Researcher: The target is a PqqD family protein from an Anaerolineales bacterium, possibly just one domain of it: MTETTRQPQIANDLIWRLLDNNAVVVSPHVGEVRVLNGIGTVIWQLLVEKKSPAQIEDFLVANYDVSHADAQKDIQDFIKDLADRGILIWDS

The starting design is an 89-residue minibinder: MTKEEFNELKKKAEIKFTVSKDDGVTLSLKQAIEIGLEFLKEYYGEDAEEYELYEEEDFASVSIENYDLYAELDKEDNVIYLLAVPKKQ

In silico complex, binder last:
Amino acid sequence: MTETTRQPQIANDLIWRLLDNNAVVVSPHVGEVRVLNGIGTVIWQLLVEKKSPAQIEDFLVANYDVSHADAQKDIQDFIKDLADRGILIWDS
Amino acid sequence: MTKEEFNELKKKAEIKFTVSKDDGVTLSLKQAIEIGLEFLKEYYGEDAEEYELYEEEDFASVSIENYDLYAELDKEDNVIYLLAVPKKQ
Repeated sequence: MTETTRQPQIANDLIWRLLDNNAVVVSPHVGEVRVLNGIGTVIWQLLVEKKSPAQIEDFLVANYDVSHADAQKDIQDFIKDLADRGILIWDS
Repeated sequence: MTKEEFNELKKKAEIKFTVSKDDGVTLSLKQAIEIGLEFLKEYYGEDAEEYELYEEEDFASVSIENYDLYAELDKEDNVIYLLAVPKKQ
């Protein structure tokens, strides 16, 4: 399966920070605050660092007890959920 | 506070957020209030140095110089509604 070239981007009007070890993402334009769990926080931080979904997958497999298939699904579900809410925006 | 009272506050609020959390996250009403205070600081320049938190089972509030901040737990949807209501002099 060929890796998609689409890269999600963080919306410009967001603010976020860590609360303990959980990312708190504030989206004023939708009126939402998301508190991400541990894995979601890791994926979020790697997206902030402009890592691709493939790079994030490799990171999760290398650092957590997760298969490539499970990591890929978790990343795609995370990205889709945040994109549906306008927190992430597709660059292409 | 009753749901009816909270719904009236929504009509006055300048800021209305739905706070949701991912599976496995524990978030208290105090933490939700703290998120709201940080947002007021970042977006509105409201720096609250002193405040007194009022808590009930499904409700919390704090009053600062220019805003009253309210949080209500909705157990059915498992979200916290967070309101910032401007004060009148």

Where do they meet?

Modeller: The binder's first strand pairs with the target strand running from Gly31 to Val35, and the following loop reaches target Asn37. The binder's second helix lies across target Ile15, Arg17, Leu19, Val24 and Val26. Every structure here is modelled and every effect on binding is a computed judgement of the interface, with nothing measured. Each variant is compared with the template, the best design so far.

Researcher: What does E38D do in the second helix?

Modeller: The predicted effect is neutral. The shorter aspartate still packs against target Arg17 and forms a salt bridge with it. Binder Glu42 loses its own bridge to that arginine, without apparent cost. The template stays.

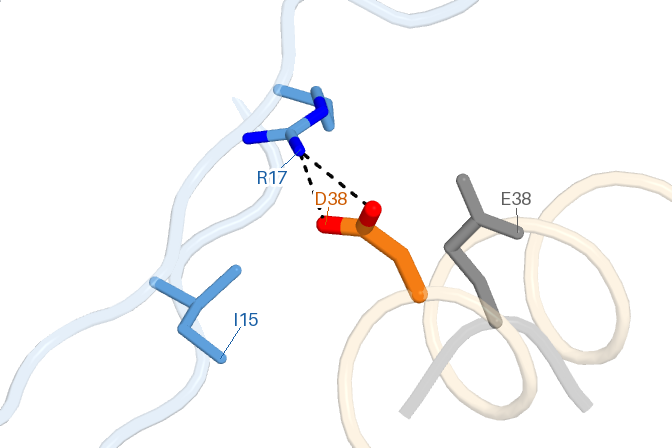
E38D near target Ile15 and Arg17, with the old side chain gray, the new one orange and target residues blue, as in all the close-ups. Throughout, dashed lines are the polar contacts of just the one model drawn; only those that persist from model to model count as bonds in the text.

Researcher: And D22K+V25D, in the loop?

Modeller: That is a far poorer predicted binder. In the template, binder Asp22 forms a salt bridge with target Arg34, and binder Val25 rests on target Val35 and Asn37. The variant cannot be placed on the target with confidence. Lysine facing arginine and an acid facing valine are both plausible liabilities, but their effects can't be separated.

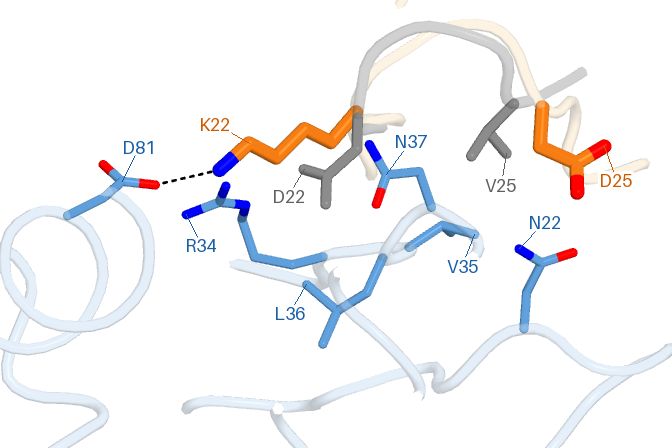
D22K+V25D with target Arg34, Val35, Leu36 and Asn37.

Researcher: How about K16G+F17T in the first strand?

Modeller: Its predicted effect is negative. Binder Phe17 spreads over target Val26, Pro28 and Gly31 to Val33, whereas threonine no longer reaches Val26 or Pro28. Position 16 only grazes the target either way. Lost nonpolar coverage is a likely cause, though glycine may also loosen the strand.

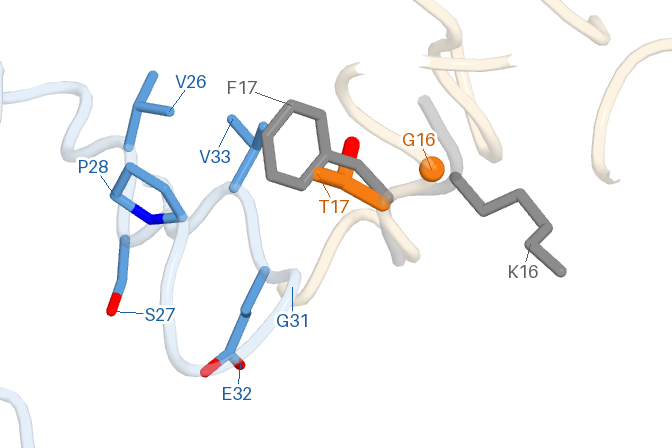
K16G+F17T with target Val26, Pro28, Gly31 and Val33.

Researcher: What comes of D22N+E42L?

Modeller: A poorer predicted binder. Asparagine keeps a hydrogen bond to the backbone of target Val35, but gives up the Arg34 salt bridge and the packing on Leu36 and Asn37. In the helix, leucine still touches target Ile15 but cannot pair with Arg17 as glutamate does. Either mutation could contribute.

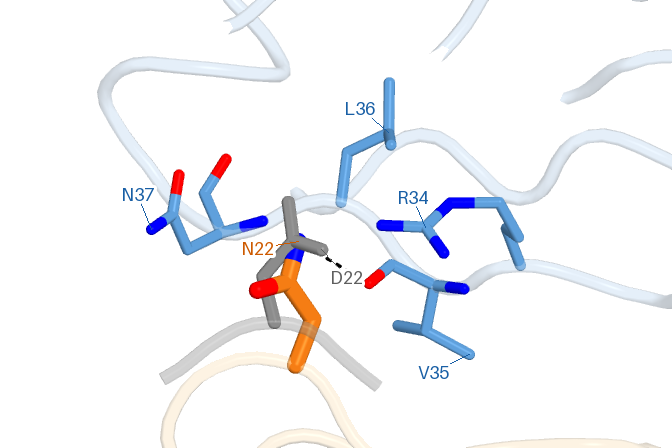
D22N with target Arg34, Val35, Leu36 and Asn37.

Researcher: What about K16Q+D22W?

Modeller: The predicted effect is negative. Glutamine, like lysine, hardly meets target Gly31. Tryptophan keeps the backbone pairing with target Val35 and extends to Gly40 and Phe78, but has no charge to offer Arg34. The extra surface apparently doesn't replace the salt bridge.

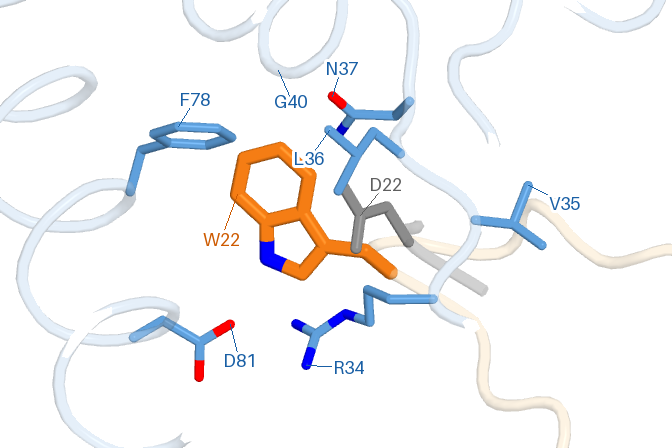
D22W with target Arg34, Leu36, Asn37, Gly40 and Phe78.

Researcher: Does D23E matter, one step along the loop?

Modeller: Predicted binding is about the same. Binder Asp23 hydrogen-bonds to target Asn37 through its backbone, while glutamate only brushes that residue. The bond seems dispensable here, although small shifts along the strand may compensate. The mutation isn't kept.

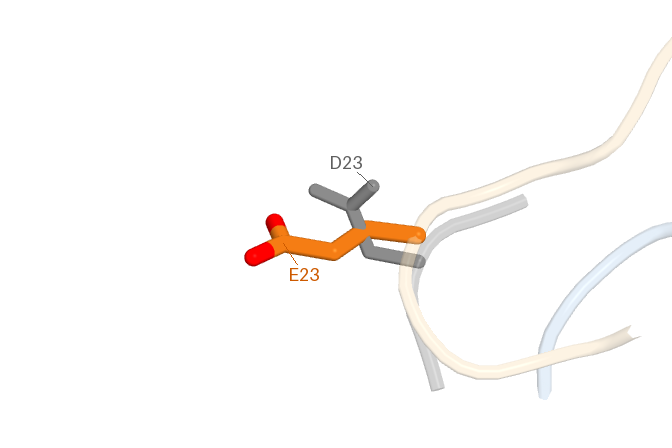
D23E, with no target residue close enough to be drawn.

Researcher: And F17Y+E42L?

Modeller: This variant is a poorer predicted binder. Tyrosine retains target Gly31 and Val33 but loses Val26, Pro28 and Glu32, so its hydroxyl may fit this largely nonpolar patch badly. Leu42 also has no stable hold on the target, where glutamate meets Ile15 and Arg17, which leaves the cause uncertain.

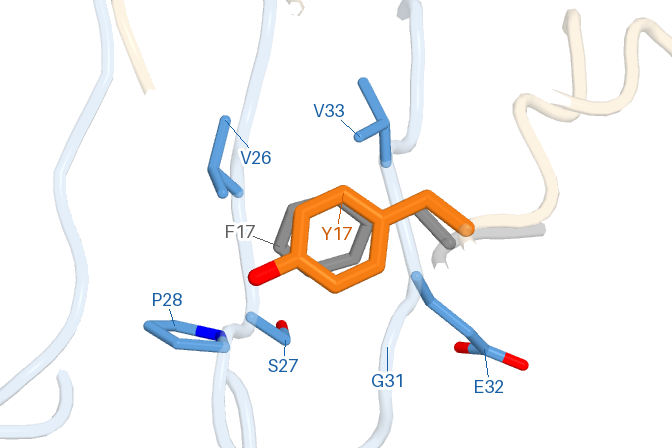
F17Y with target Val26, Pro28, Gly31, Glu32 and Val33.

Researcher: What does K21I do, at the end of the strand?

Modeller: Its predicted effect is positive. Lysine scarcely touches target Val35, whereas isoleucine packs against it. A branched hydrophobic residue suits both a strand and a valine neighbour, which probably explains the gain. K21I enters the template.

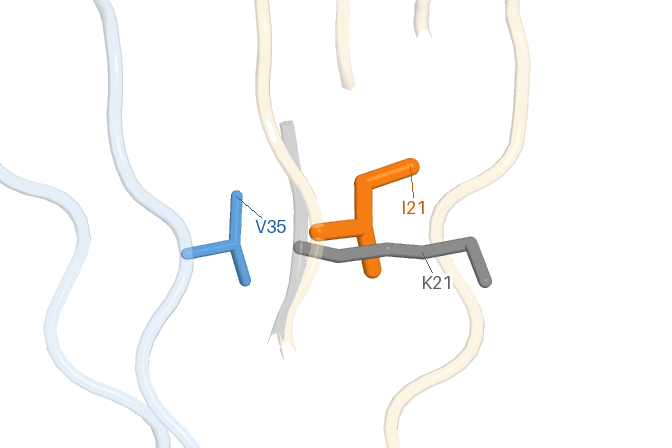
K21I beside target Val35.

Researcher: How does Q31V fare in the helix?

Modeller: It gives a poorer predicted binder. Glutamine and valine both lie against target Leu19, so the contacts don't explain it. Valine's low helix propensity or inability to form side-chain hydrogen bonds might.

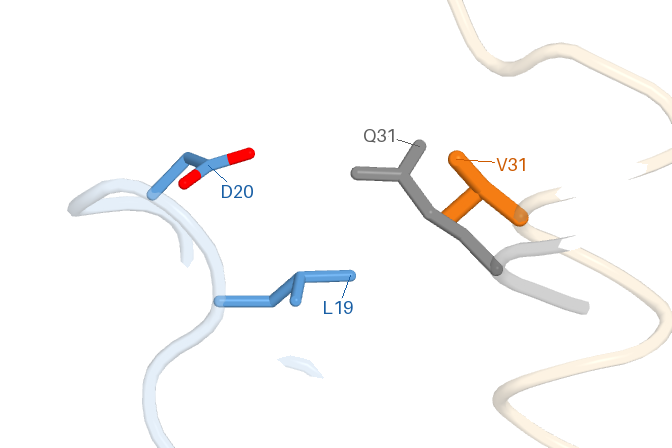
Q31V near target Leu19 and Asp20.

Researcher: What about V25A+Y43K?

Modeller: The predicted effect is positive, and both mutations join the template. Binder Val25, by now resting on target Asn22 and Asn37, becomes an alanine against Val35 and Asn37. Binder Asp22 gains packing on target Arg34, so a smaller residue may let the loop settle. Lys43 makes no consistent contact, giving up tyrosine's packing on target Ile15 and Pro28 and its hydrogen bond to the Asp13 backbone. Neither mutation can be credited alone.

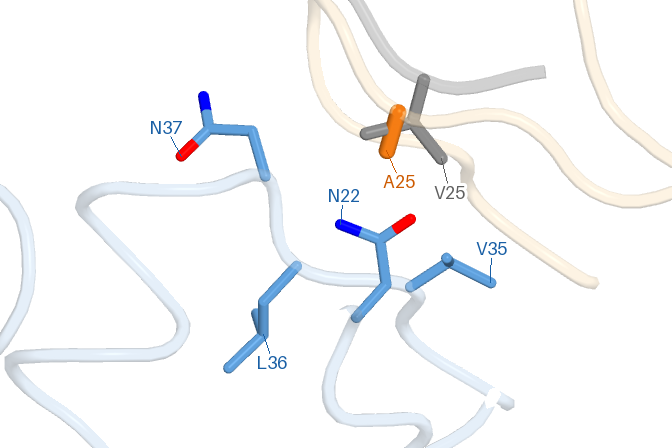
V25A with target Asn22, Val35, Leu36 and Asn37.

Researcher: And A25K+T26V on that template?

Modeller: The predicted effect is strongly negative. Lysine leaves target Val35 and Asn37 to hydrogen-bond with target Asn22, and valine loses threonine's faint touch on the target. Binder Asp23 also loses its bond to Asn37, and binder Gln31 a bond to target Asp20. A long, charged side chain may displace the loop, though T26V could share the blame.

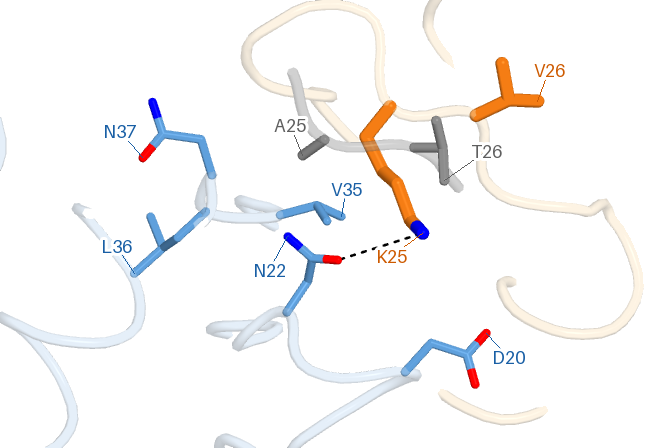
A25K+T26V with target Asp20, Asn22, Val35 and Asn37.

Researcher: What happens with S20I+E42I?

Modeller: That is a better predicted binder, and it becomes the template. Ile20 keeps serine's backbone hydrogen bonds to target Val33 and Val35 and adds packing on Glu32 and Arg34, whose side chains have nonpolar stems. Binder Glu42 is only skimming target Ile15 at this stage, and isoleucine packs on it. Both additions could help, but both earlier variants with leucine at 42 are poorer predicted binders, so hydrophobicity there is no guarantee.

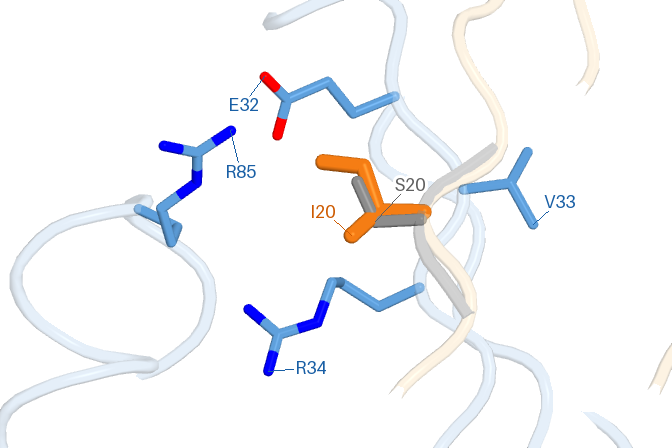
S20I with target Glu32, Val33, Arg34 and Arg85.

Researcher: How about A25L+E38L?

Modeller: Its predicted effect is negative. Leu25 adds target Asn22 to alanine's contacts, but binder Asp23 loses its bond to Asn37. Leu38 still lies along target Arg17, without the salt bridge. Crowding in the loop, the missing charge or both could be responsible.

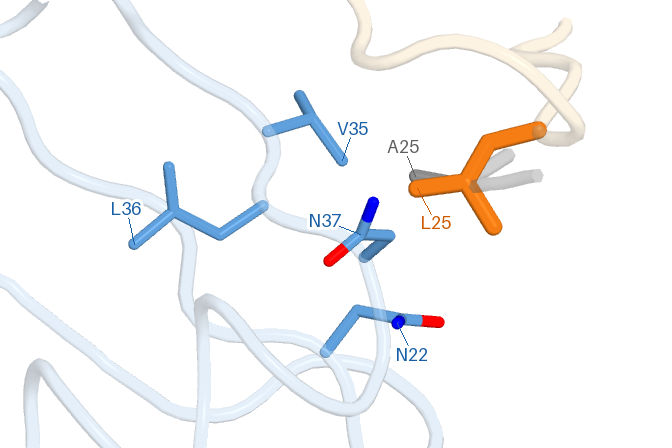
A25L with target Asn22, Val35, Leu36 and Asn37.

Researcher: And I35A alone?

Modeller: It makes a poorer predicted binder. Binder Ile35 reaches from the helix to target Leu19 and Val24, and alanine is too short to hold either. With no other mutation present, this suggests that the patch needs hydrophobic bulk.

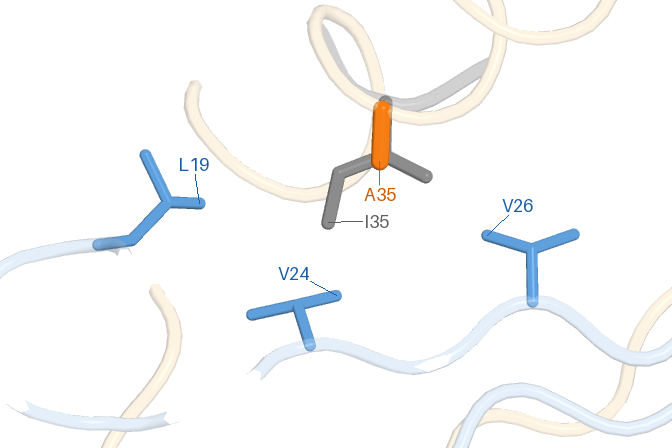
I35A with target Leu19, Val24 and Val26.

Researcher: What does K16Q+D23K do?

Modeller: The predicted effect is neutral, so the template stands. Position 16 stays at the fringe of the interface. Lys23 keeps the hydrogen bond to target Asn37 despite the reversed charge, presumably because the backbone makes it.

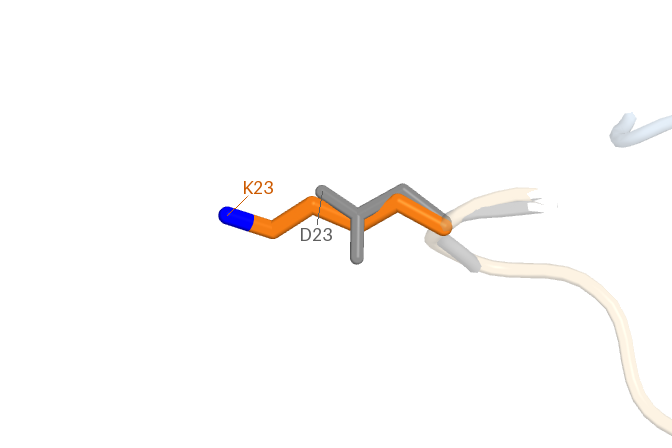
D23K, with no target residue near enough to show.

Researcher: And two tyrosines, D23Y+E38Y?

Modeller: Predicted binding is essentially unchanged, and neither is kept. Tyr23 preserves the backbone bond to target Asn37. Tyr38 trades the salt bridge for packing on both target Ile15 and Arg17. An aromatic ring can lie against arginine, which may make up for the lost charge.

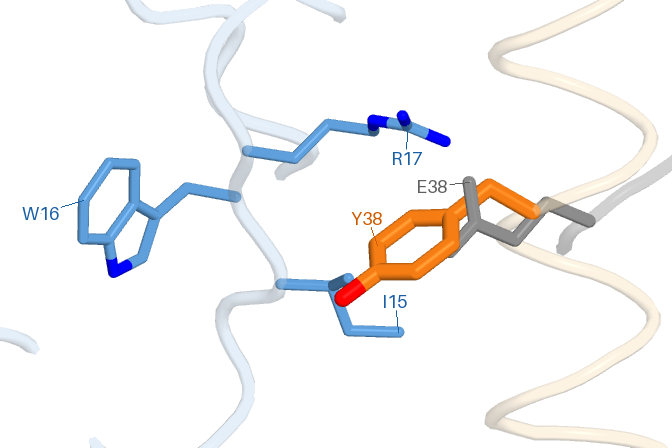
E38Y with target Ile15, Trp16 and Arg17.

Researcher: What about L37I+F39Y in the helix?

Modeller: It is a comparable predicted binder, and the template stays. Neither residue at binder position 37 engages the target. Tyr39 adds target Ile15 and Val26 to phenylalanine's contact with Pro28, while binder Phe17 slips off target Glu32. The wider contact brings no evident gain.

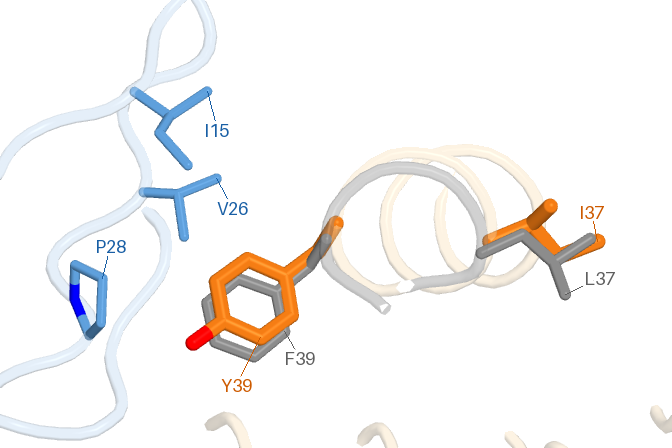
L37I+F39Y with target Ile15, Val26 and Pro28.

Researcher: And D22Y+F39A?

Modeller: The predicted effect is negative. Tyrosine hydrogen-bonds to target Arg34 and Asp81, but loses the salt bridge and the packing on Asn37. Ala39 no longer reaches target Pro28. Binder Phe17 also leaves target Val26, and binder Ile21 leaves Val35. Either mutation could underlie these losses.

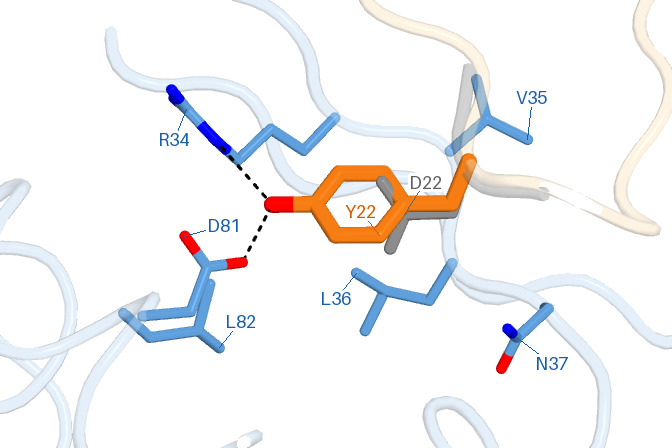
D22Y with target Arg34, Val35, Leu36 and Asp81.

Researcher: What does K16Q do by itself?

Modeller: Its predicted effect is neutral, and it isn't adopted. Both side chains merely graze target Gly31. Although the template has since changed, this points to D22W as the likelier source of the predicted loss in K16Q+D22W.

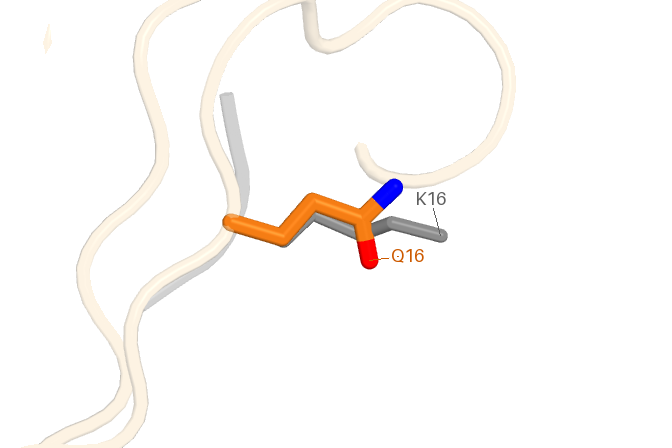
K16Q, with no target residue close enough to appear.

Researcher: Which design comes out best overall?

Modeller: The one carrying S20I+K21I+V25A+E42I+Y43K: MTKEEFNELKKKAEIKFTVIIDDGATLSLKQAIEIGLEFLKIKYGEDAEEYELYEEEDFASVSIENYDLYAELDKEDNVIYLLAVPKKQ

It is a far better predicted binder than the start, with a confidently modelled interface. In this complex, binder Lys43 does rest on target Ile15, alongside binder Ile42.

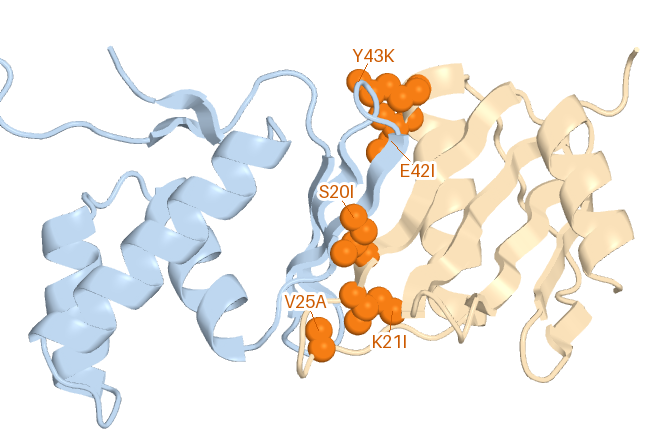
The whole final complex, with the target pale blue, the binder pale orange and side chains that differ from the start as orange spheres.

Researcher: So what does this target want from a binder?

Modeller: The predictions favor a strand paired through its backbone with target Gly31, Val33 and Val35. Along it they favor phenylalanine at binder position 17, covering target Val26 and Pro28, and isoleucine at 20 and 21. In the loop, they favor aspartate at 22, facing target Arg34, and a small residue at 25.

In the helix, they favor glutamine over valine at 31, hydrophobic bulk at 35 for target Leu19 and Val24, and an acid or tyrosine at 38 for target Arg17. An aromatic at 39 meets target Pro28, and isoleucine at 42 meets Ile15. Binder position 23 tolerates varied side chains, and 16 accepts lysine or glutamine.

The predictions argue against removing the acid at 22, putting long or charged residues at 25, and shrinking 17, 35 or 39. Of the preferences for one residue over another, those at 21, 31 and 35 are the clearest, since most others rest on paired mutations.